# Designing a minibinder for an HMA domain-containing protein

The target is an HMA domain-containing protein from Actinomycetes.

Target sequence: MGQIVTVQVEGMDCAACGRRLQKVLGRLDGVGAVEADHATGAVRVRFDAGRVDAEALAQLAAEWVEQAGFTVTGTDIGGKEVRS

Starting binder: SNNSEERRRKIVALVLGQLRKALEKASREGYEEIKKRLEEMIEYVKREGEKNPEVVKKAVRFLLKVLEILD

Backbone model:
């Protein structure tokens, strides 16, 4: 069961912006995958909750996005499992 | 509460891990001024990071600048 932090972002208006956030967030210890969707503004950060505290990661990921020059409008922990 | 302090410790540990990883890269690639600044930031975060949440913000801002240069 994957553990996901979703960071809602304003100002991520293009694919290059999304790729930059994926690269920057992917450098965080404990992060496995980052999917940035510039159409919805959602950045999904998959992580191993056994190695990284979810609230700590959510807070750090939000700070990472802010310092990268984007605005965080929300965070959510424990996003939906998406296996059909 | 104790959970809030533990979360702050975990955030600081994540930031320190990132700083140390950047320090290894800067050292390997001969970025001497960046290496010195990373060492100073690591000491600062170790000393103050759990006490003052602005320290984490400063470290993240610094890391983003450094990682652009090292990348």
């Amino acid at each position: 069961m994957g553990q996901i932090v979703t960071v809602q972002v304003e100002g991520m208006d293009c694919a290059a912006c999304g790729r930059r956030l994926q690269k920057v967030l992917g450098r965080l210890d404990g992060v496995g995958a980052v999917e940035a969707d510039h159409a919805t503004g959602a950045v999904r950060v998959r992580f191993d909750a056994g190695r990284v505290d979810a609230e700590a990661l959510a807070q750090l990921a939000a700070e990472w996005v802010e310092q990268a020059g984007f605005t965080v409008t929300g965070t959510d922990i424990g996003g939906k499992e998406v296996r059909s | 509460s104790n959970n809030s302090e533990e979360r702050r410790r975990k955030i600081v540990a994540l930031v320190l891990g990132q700083l140390r990883k950047a320090l290894e890269k800067a050292s390997r690639e001969g970025y001497e001024e960046i290496k010195k600044r990373l060492e100073e930031m690591i000491e600062y975060v170790k000393r103050e990071g759990e006490k003052n949440p602005e320290v984490v913000k400063k470290a993240v801002r610094f890391l983003l600048k450094v990682l652009e240069i090292l990348d």

All structures and changes in binding described here are computed predictions, and none has been measured.

## 1. L14M/L64I

Is the L14M/L64I mutant predicted to be the better binder?

Prediction: Yes, and it becomes the parent sequence. In the binder's first helix, M14 keeps leucine's contacts with target V52 and L60 and adds L57. In the third helix, I64 lets go of target V24 but holds W64, Q67 and A68. Methionine's longer reach may help, though neither replacement is tried alone.

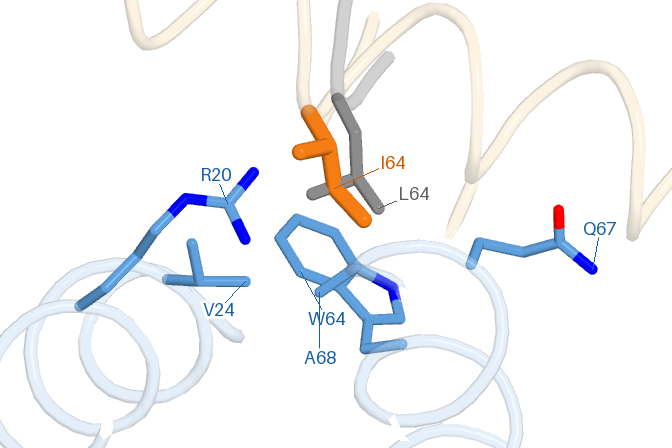
L64I near target V24, W64, Q67 and A68, with the old side chain gray, the new one orange and target residues blue. Dashes in these pictures mark polar contacts in a single prediction; a bond that most other predictions lack is treated as absent in the text.

## 2. G17T/Q18E

Would G17T/Q18E tighten or loosen the modelled grip on the target?

Prediction: Tighten it, so both first-helix replacements are kept. T17 rests against target D29, which glycine only grazed. E18 still touches target L28, adds W64, and moves its backbone hydrogen bond from R27 to D29. A closer fit to this target loop may outweigh the lost salt bridge between binder K21 and target D29.

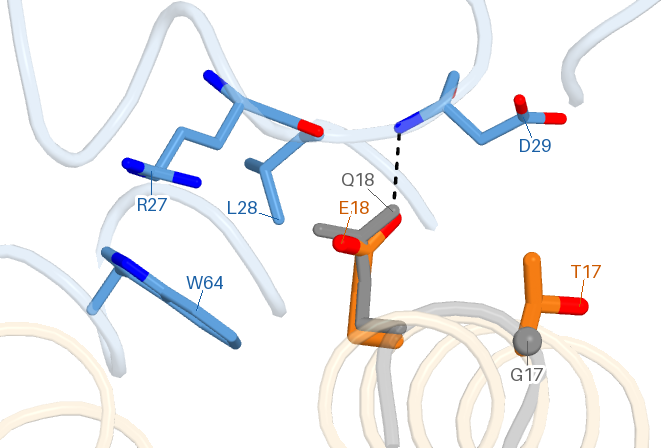
Q18E and G17T beside target R27, L28, D29 and W64.

## 3. V60Y/R61Y

Would V60Y/R61Y be a gain or a loss for binding?

Prediction: A large loss. In the parent sequence's third helix, V60 nestles against target E63, W64 and Q67, and R61 hydrogen-bonds to Q67. The mutant cannot be placed reliably on the target, so crowding by the two rings is only a guess.

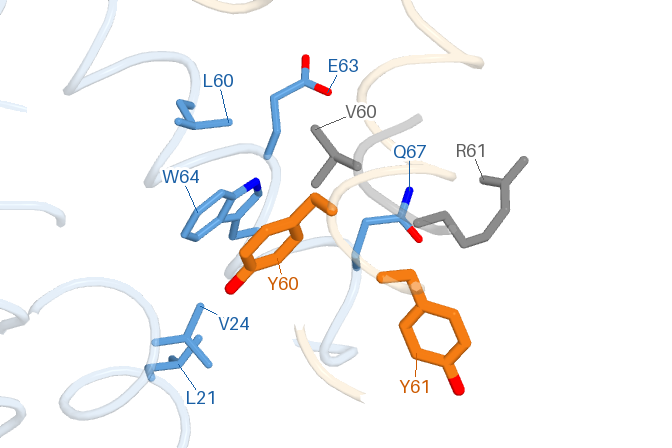
V60Y and R61Y near target E63, W64 and Q67.

## 4. R8Q/K10L/L67N

If R8Q/K10L/L67N were made, would it lose grip on the target?

Prediction: No, its grip would tighten, making it the parent sequence. L10 gives up lysine's salt bridge to target D53 but lies against both D53 and A56, suggesting that nonpolar contact suits this spot. Q8 merely brushes target Q59, and N67 touches target R27 as leucine did. Binder V15 also regains contact with target L60.

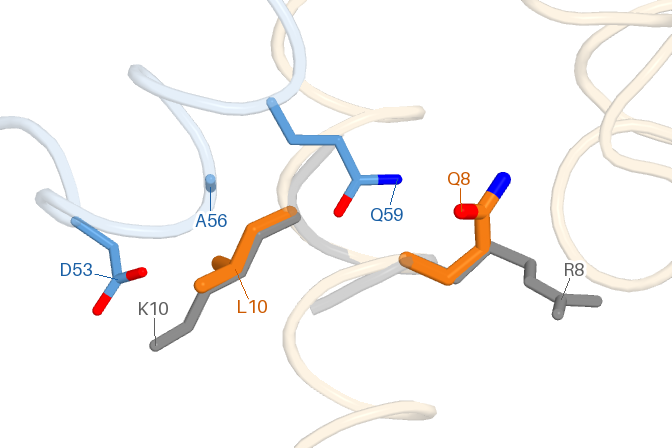
K10L and R8Q beside target D53, A56 and Q59.

## 5. R7P/L10Y/E68T

Is R7P/L10Y/E68T predicted to bind better than the parent sequence?

Prediction: No, far worse. Salt bridges disappear at both ends of the interface, from binder R7 to target E55 and from binder E68 to target R20. Y10 loses target A56, and proline may also distort the first helix.

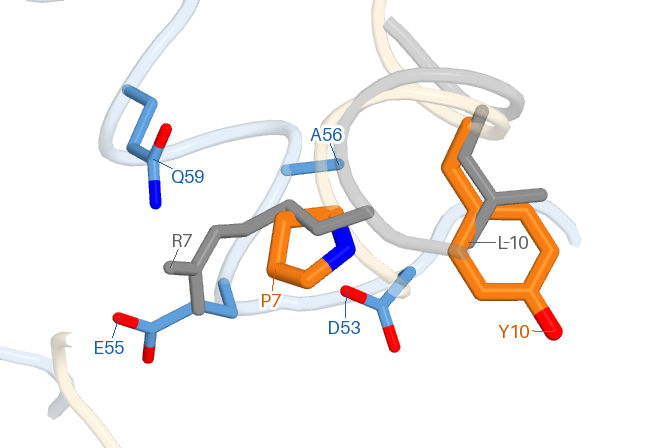
R7P and L10Y near target D53, E55 and A56.

## 6. Q8N/R61Q/L63G/E68H

Would Q8N/R61Q/L63G/E68H strengthen or weaken the computed hold?

Prediction: Weaken it greatly. N8 changes little, but the third helix loses its hydrogen bond to target Q67, leucine's contact with target W64, and the salt bridge to target R20. Glycine has no side chain to cover tryptophan and tends to destabilize helices.

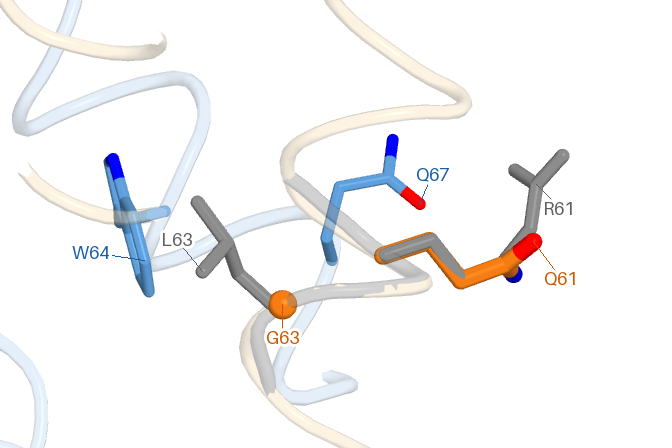
R61Q and L63G beside target W64 and Q67.

## 7. I11N/E18K/K21N/V60F

Does binding stand to gain or lose from I11N/E18K/K21N/V60F?

Prediction: It loses heavily, and no trustworthy pose emerges. The replacements remove I11 from target A56 and Q59, alter two residues that hydrogen-bond to the target backbone at D29 and R27, and put a ring where V60 meets target W64. Any of these could be responsible.

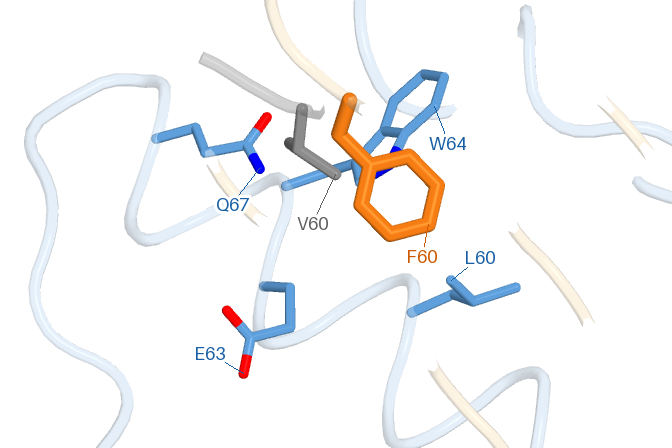
V60F near target L60, E63, W64 and Q67.

## 8. E18F/K57I/N67H/E68Q

Would an E18F/K57I/N67H/E68Q mutant lose its hold?

Prediction: Yes, it would loosen considerably. F18 reaches target V24, L25, L28, L60 and W64, while I57 adds target Q67 and H67 shifts from target R27 to V24 and W64. However, the backbone hydrogen bonds to target D29 and R27 vanish, as does the salt bridge to R20. Extra nonpolar contact apparently fails to make up for them.

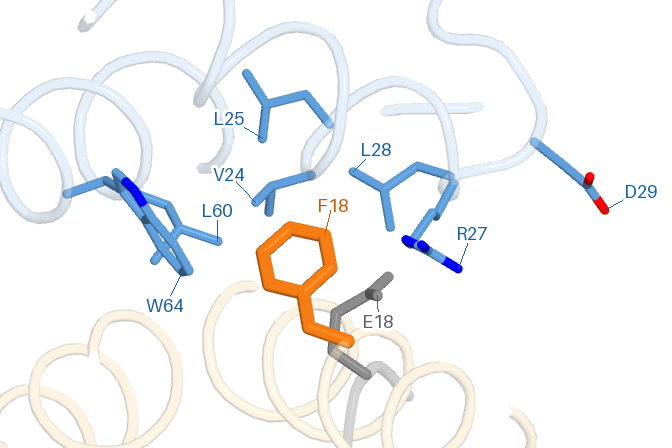
E18F among target V24, L25, L28, D29, L60 and W64.

## 9. R7Y/K21Q/K57D/L63M

Is R7Y/K21Q/K57D/L63M expected to be the stronger binder?

Prediction: No, much weaker. Y7 offers target E55 a hydrogen bond in place of a salt bridge, and Q21 leaves the backbone of target R27. D57 brings negative charge close to target E63, probably repelling it. M63 preserves the contact with target W64.

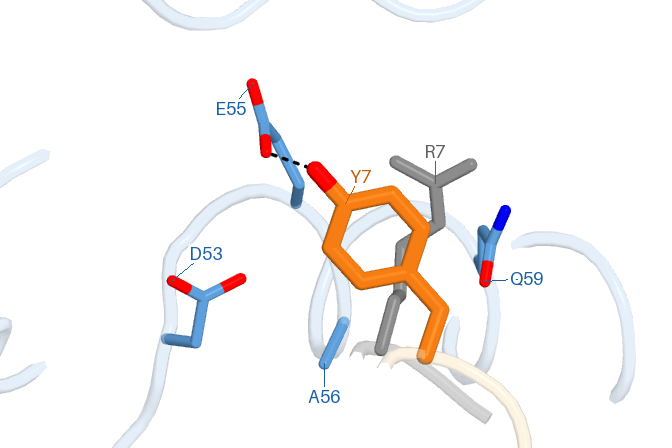
R7Y beside target D53, E55, A56 and Q59.

## 10. L10T/M14F/E18S/D71K

Would L10T/M14F/E18S/D71K tighten or loosen the predicted grip?

Prediction: Loosen it sharply. T10 loses target D53, and F14 keeps target L60 but abandons V52, A56 and L57 for D29. Short S18 loses the backbone hydrogen bond to target D29. At the binder's tail, charge reversal breaks the salt bridge to target R27.

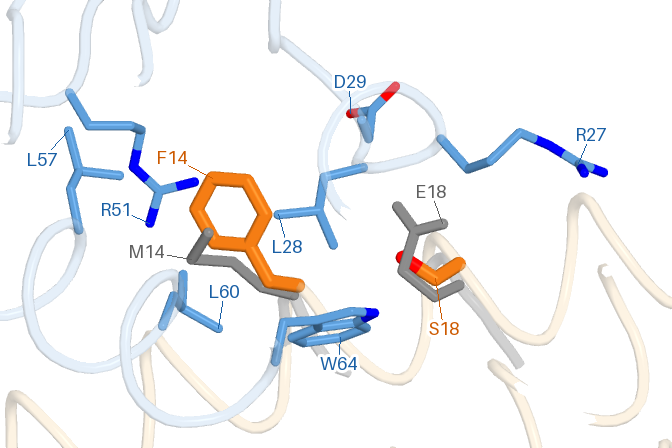
M14F and E18S near target L28, D29, L57, L60 and W64.

## 11. N2P/K35R/Y44R/K58E

Would N2P/K35R/Y44R/K58E count as a gain or a loss?

Prediction: Neither, so the parent sequence stays. Positions 35 and 44 in the binder's second helix and 58 in its third have no lasting target contact before or after. P2, in the opening loop, newly touches target D53, while binder V15 slips off target L60.

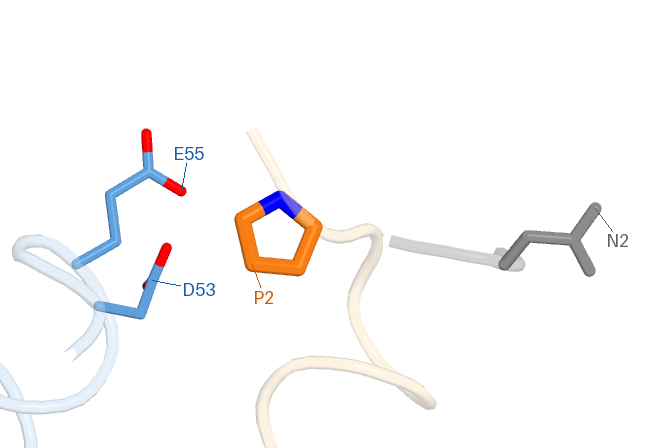
N2P near target D53 and E55, with the old binder laid onto the new pose.

## 12. I11E/K57V/L63Q

If I11E/K57V/L63Q were made, would its grip slacken?

Prediction: Yes, markedly, and its position on the target is uncertain. Polar side chains replace I11, which lay against target A56 and Q59, and L63, which lay against target W64. Both sites may need nonpolar cover. Valine also removes the positive charge beside target E63.

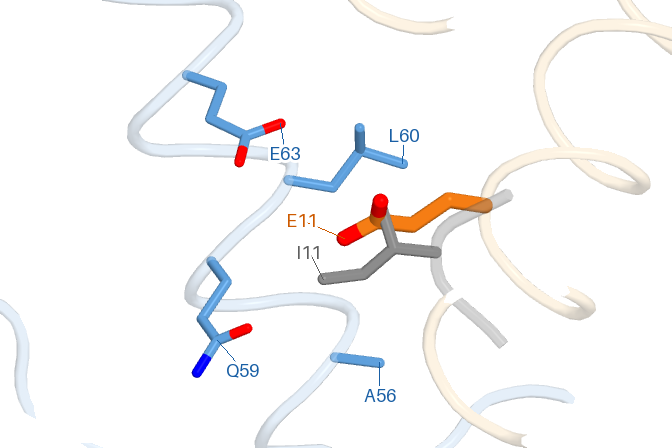
I11E near target A56, Q59, L60 and E63.

## 13. T17H/K57N

Is T17H/K57N predicted to improve on the parent sequence?

Prediction: No, it is worse. H17 still touches target D29 and N57 still touches target E63, so the contacts do not explain the drop. Losing lysine's attraction to that glutamate is one possibility.

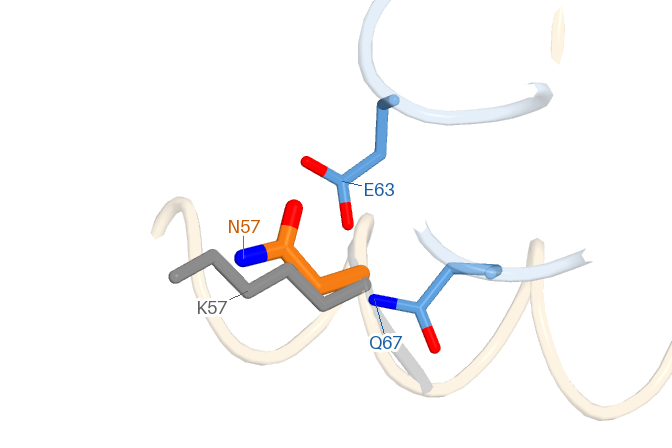
K57N beside target E63 and Q67.

## 14. R7H/R61K

Would R7H/R61K make the modelled hold firmer or looser?

Prediction: Much looser. H7 hydrogen-bonds to target E55 but loses the salt bridge and the contact with A56, perhaps because histidine is shorter than arginine and mostly uncharged. K61 stays against target Q67 without arginine's hydrogen bond.

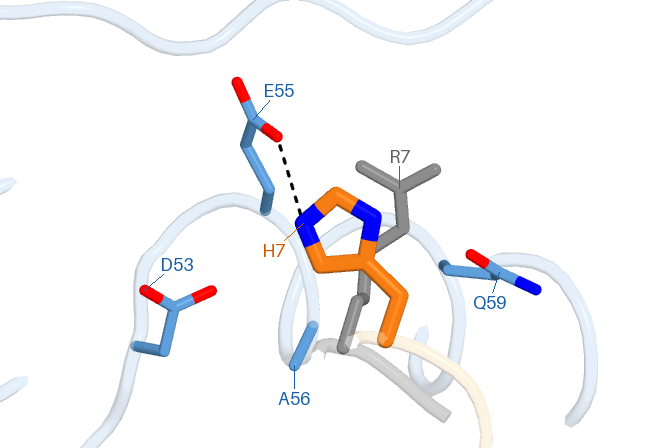
R7H near target D53, E55, A56 and Q59.

## 15. K58E/F62L

Would K58E/F62L be a gain or a loss at the interface?

Prediction: Neither one, and the replacements are not kept. Both sit in the binder's third helix without steadily touching the target, which probably explains why even a charge reversal matters so little.

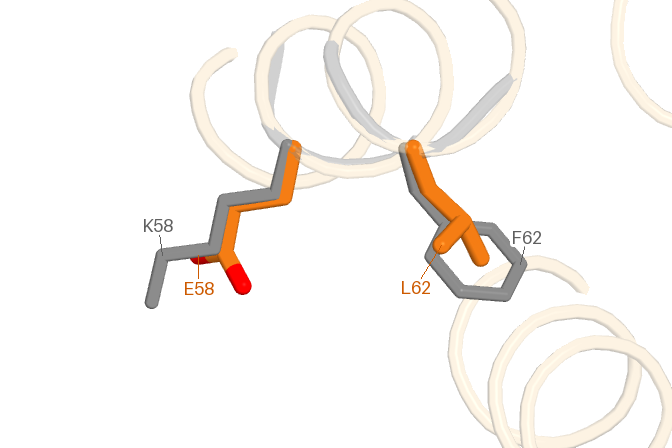
K58E and F62L, with no target residue close enough to draw.

## 16. L10Y/R61K/L63F/N67H

Would the L10Y/R61K/L63F/N67H mutant give up some of its grip?

Prediction: Yes, a great deal. Y10 leaves target D53 for V52 and the backbone of R51, F63 stays on target W64, and H67 gains a hydrogen bond to target R27. Meanwhile, the hydrogen bond to target Q67 goes, binder M14 loses target L57, and binder T17 loses target D29. The bulkier rings may shift the binder out of its fit.

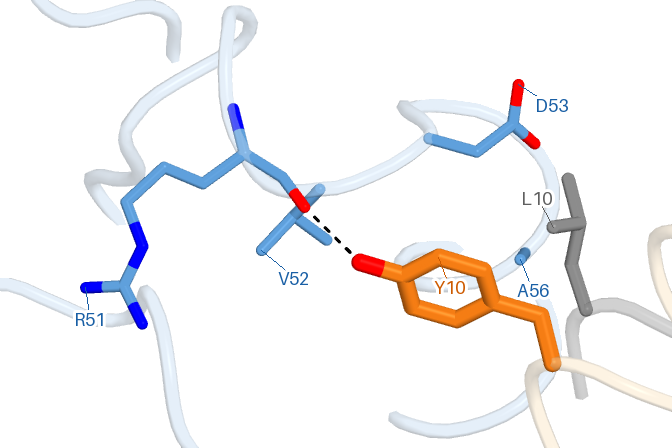
L10Y beside target R51, V52, D53 and A56.

## 17. L10I/R61K/L63I

Is L10I/R61K/L63I the better binder in the calculation?

Prediction: No, it is comparable, and the parent sequence stands. I10 keeps target D53 and A56, and I63 keeps target W64. K61 again lacks the hydrogen bond to target Q67, so that bond seems dispensable. This points to R7H as the likelier cause of the loss in mutant 14.

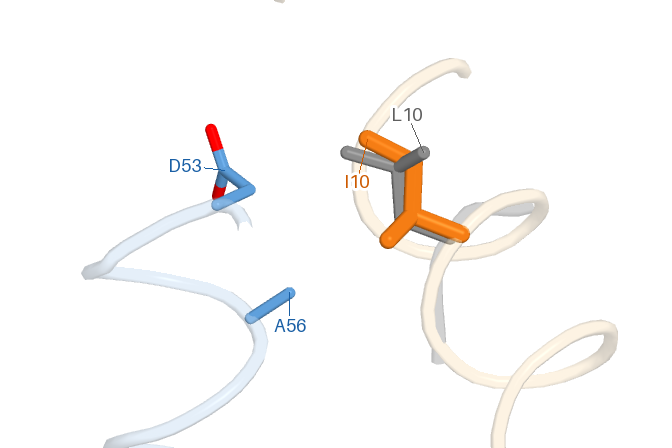
L10I beside target D53 and A56.

## 18. V15T/K25R/S27K/E43R

Would V15T/K25R/S27K/E43R tighten or loosen the expected grip?

Prediction: Tighten it, and all four replacements are kept. The contacts do not show why. T15 only skims target L60, which valine packed against, and R25 brings a like charge near target R27. Binder K27 and R43 make no lasting target contact.

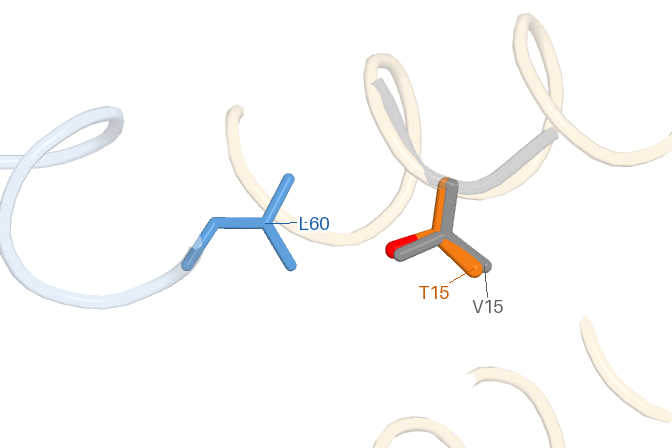
V15T beside target L60.

## What the predictions favor

Mutant 18 is the best design, with a confidently modelled interface and predicted binding far better than the start. It carries R8Q/K10L/L14M/V15T/G17T/Q18E/K25R/S27K/E43R/L64I/L67N.

Final sequence: SNNSEERQRLIVAMTLTELRKALERAKREGYEEIKKRLEEMIRYVKREGEKNPEVVKKAVRFLIKVNEILD

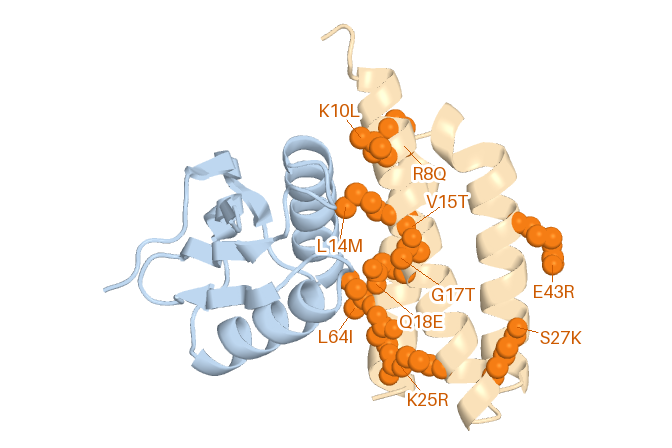
The final complex, with the target pale blue, the binder pale orange and side chains that differ from the start as orange spheres.

The predictions favor medium-sized nonpolar side chains at the center of the interface, though replacements made in groups leave individual roles inferred. In the binder's first helix, leucine or isoleucine at 10, I11 and M14 cover the target surface around A56, L57 and L60. In its third helix, V60, leucine or isoleucine at 63, and I64 surround target W64.

Around this center, the favored designs pair opposite charges: binder R7 with target E55, binder K57 near target E63, binder E68 with target R20, and binder D71 with target K23 and R27. Binder T17 rests on target D29, while binder E18 and K21 hydrogen-bond to the target backbone at D29 and R27.

Mutants that break these salt bridges, put aromatic rings at binder positions 10, 14, 18, 60 or 63, or make position 11 polar all have much weaker predicted binding. Binder positions away from the interface, such as 35, 44, 58 and 62, appear more forgiving.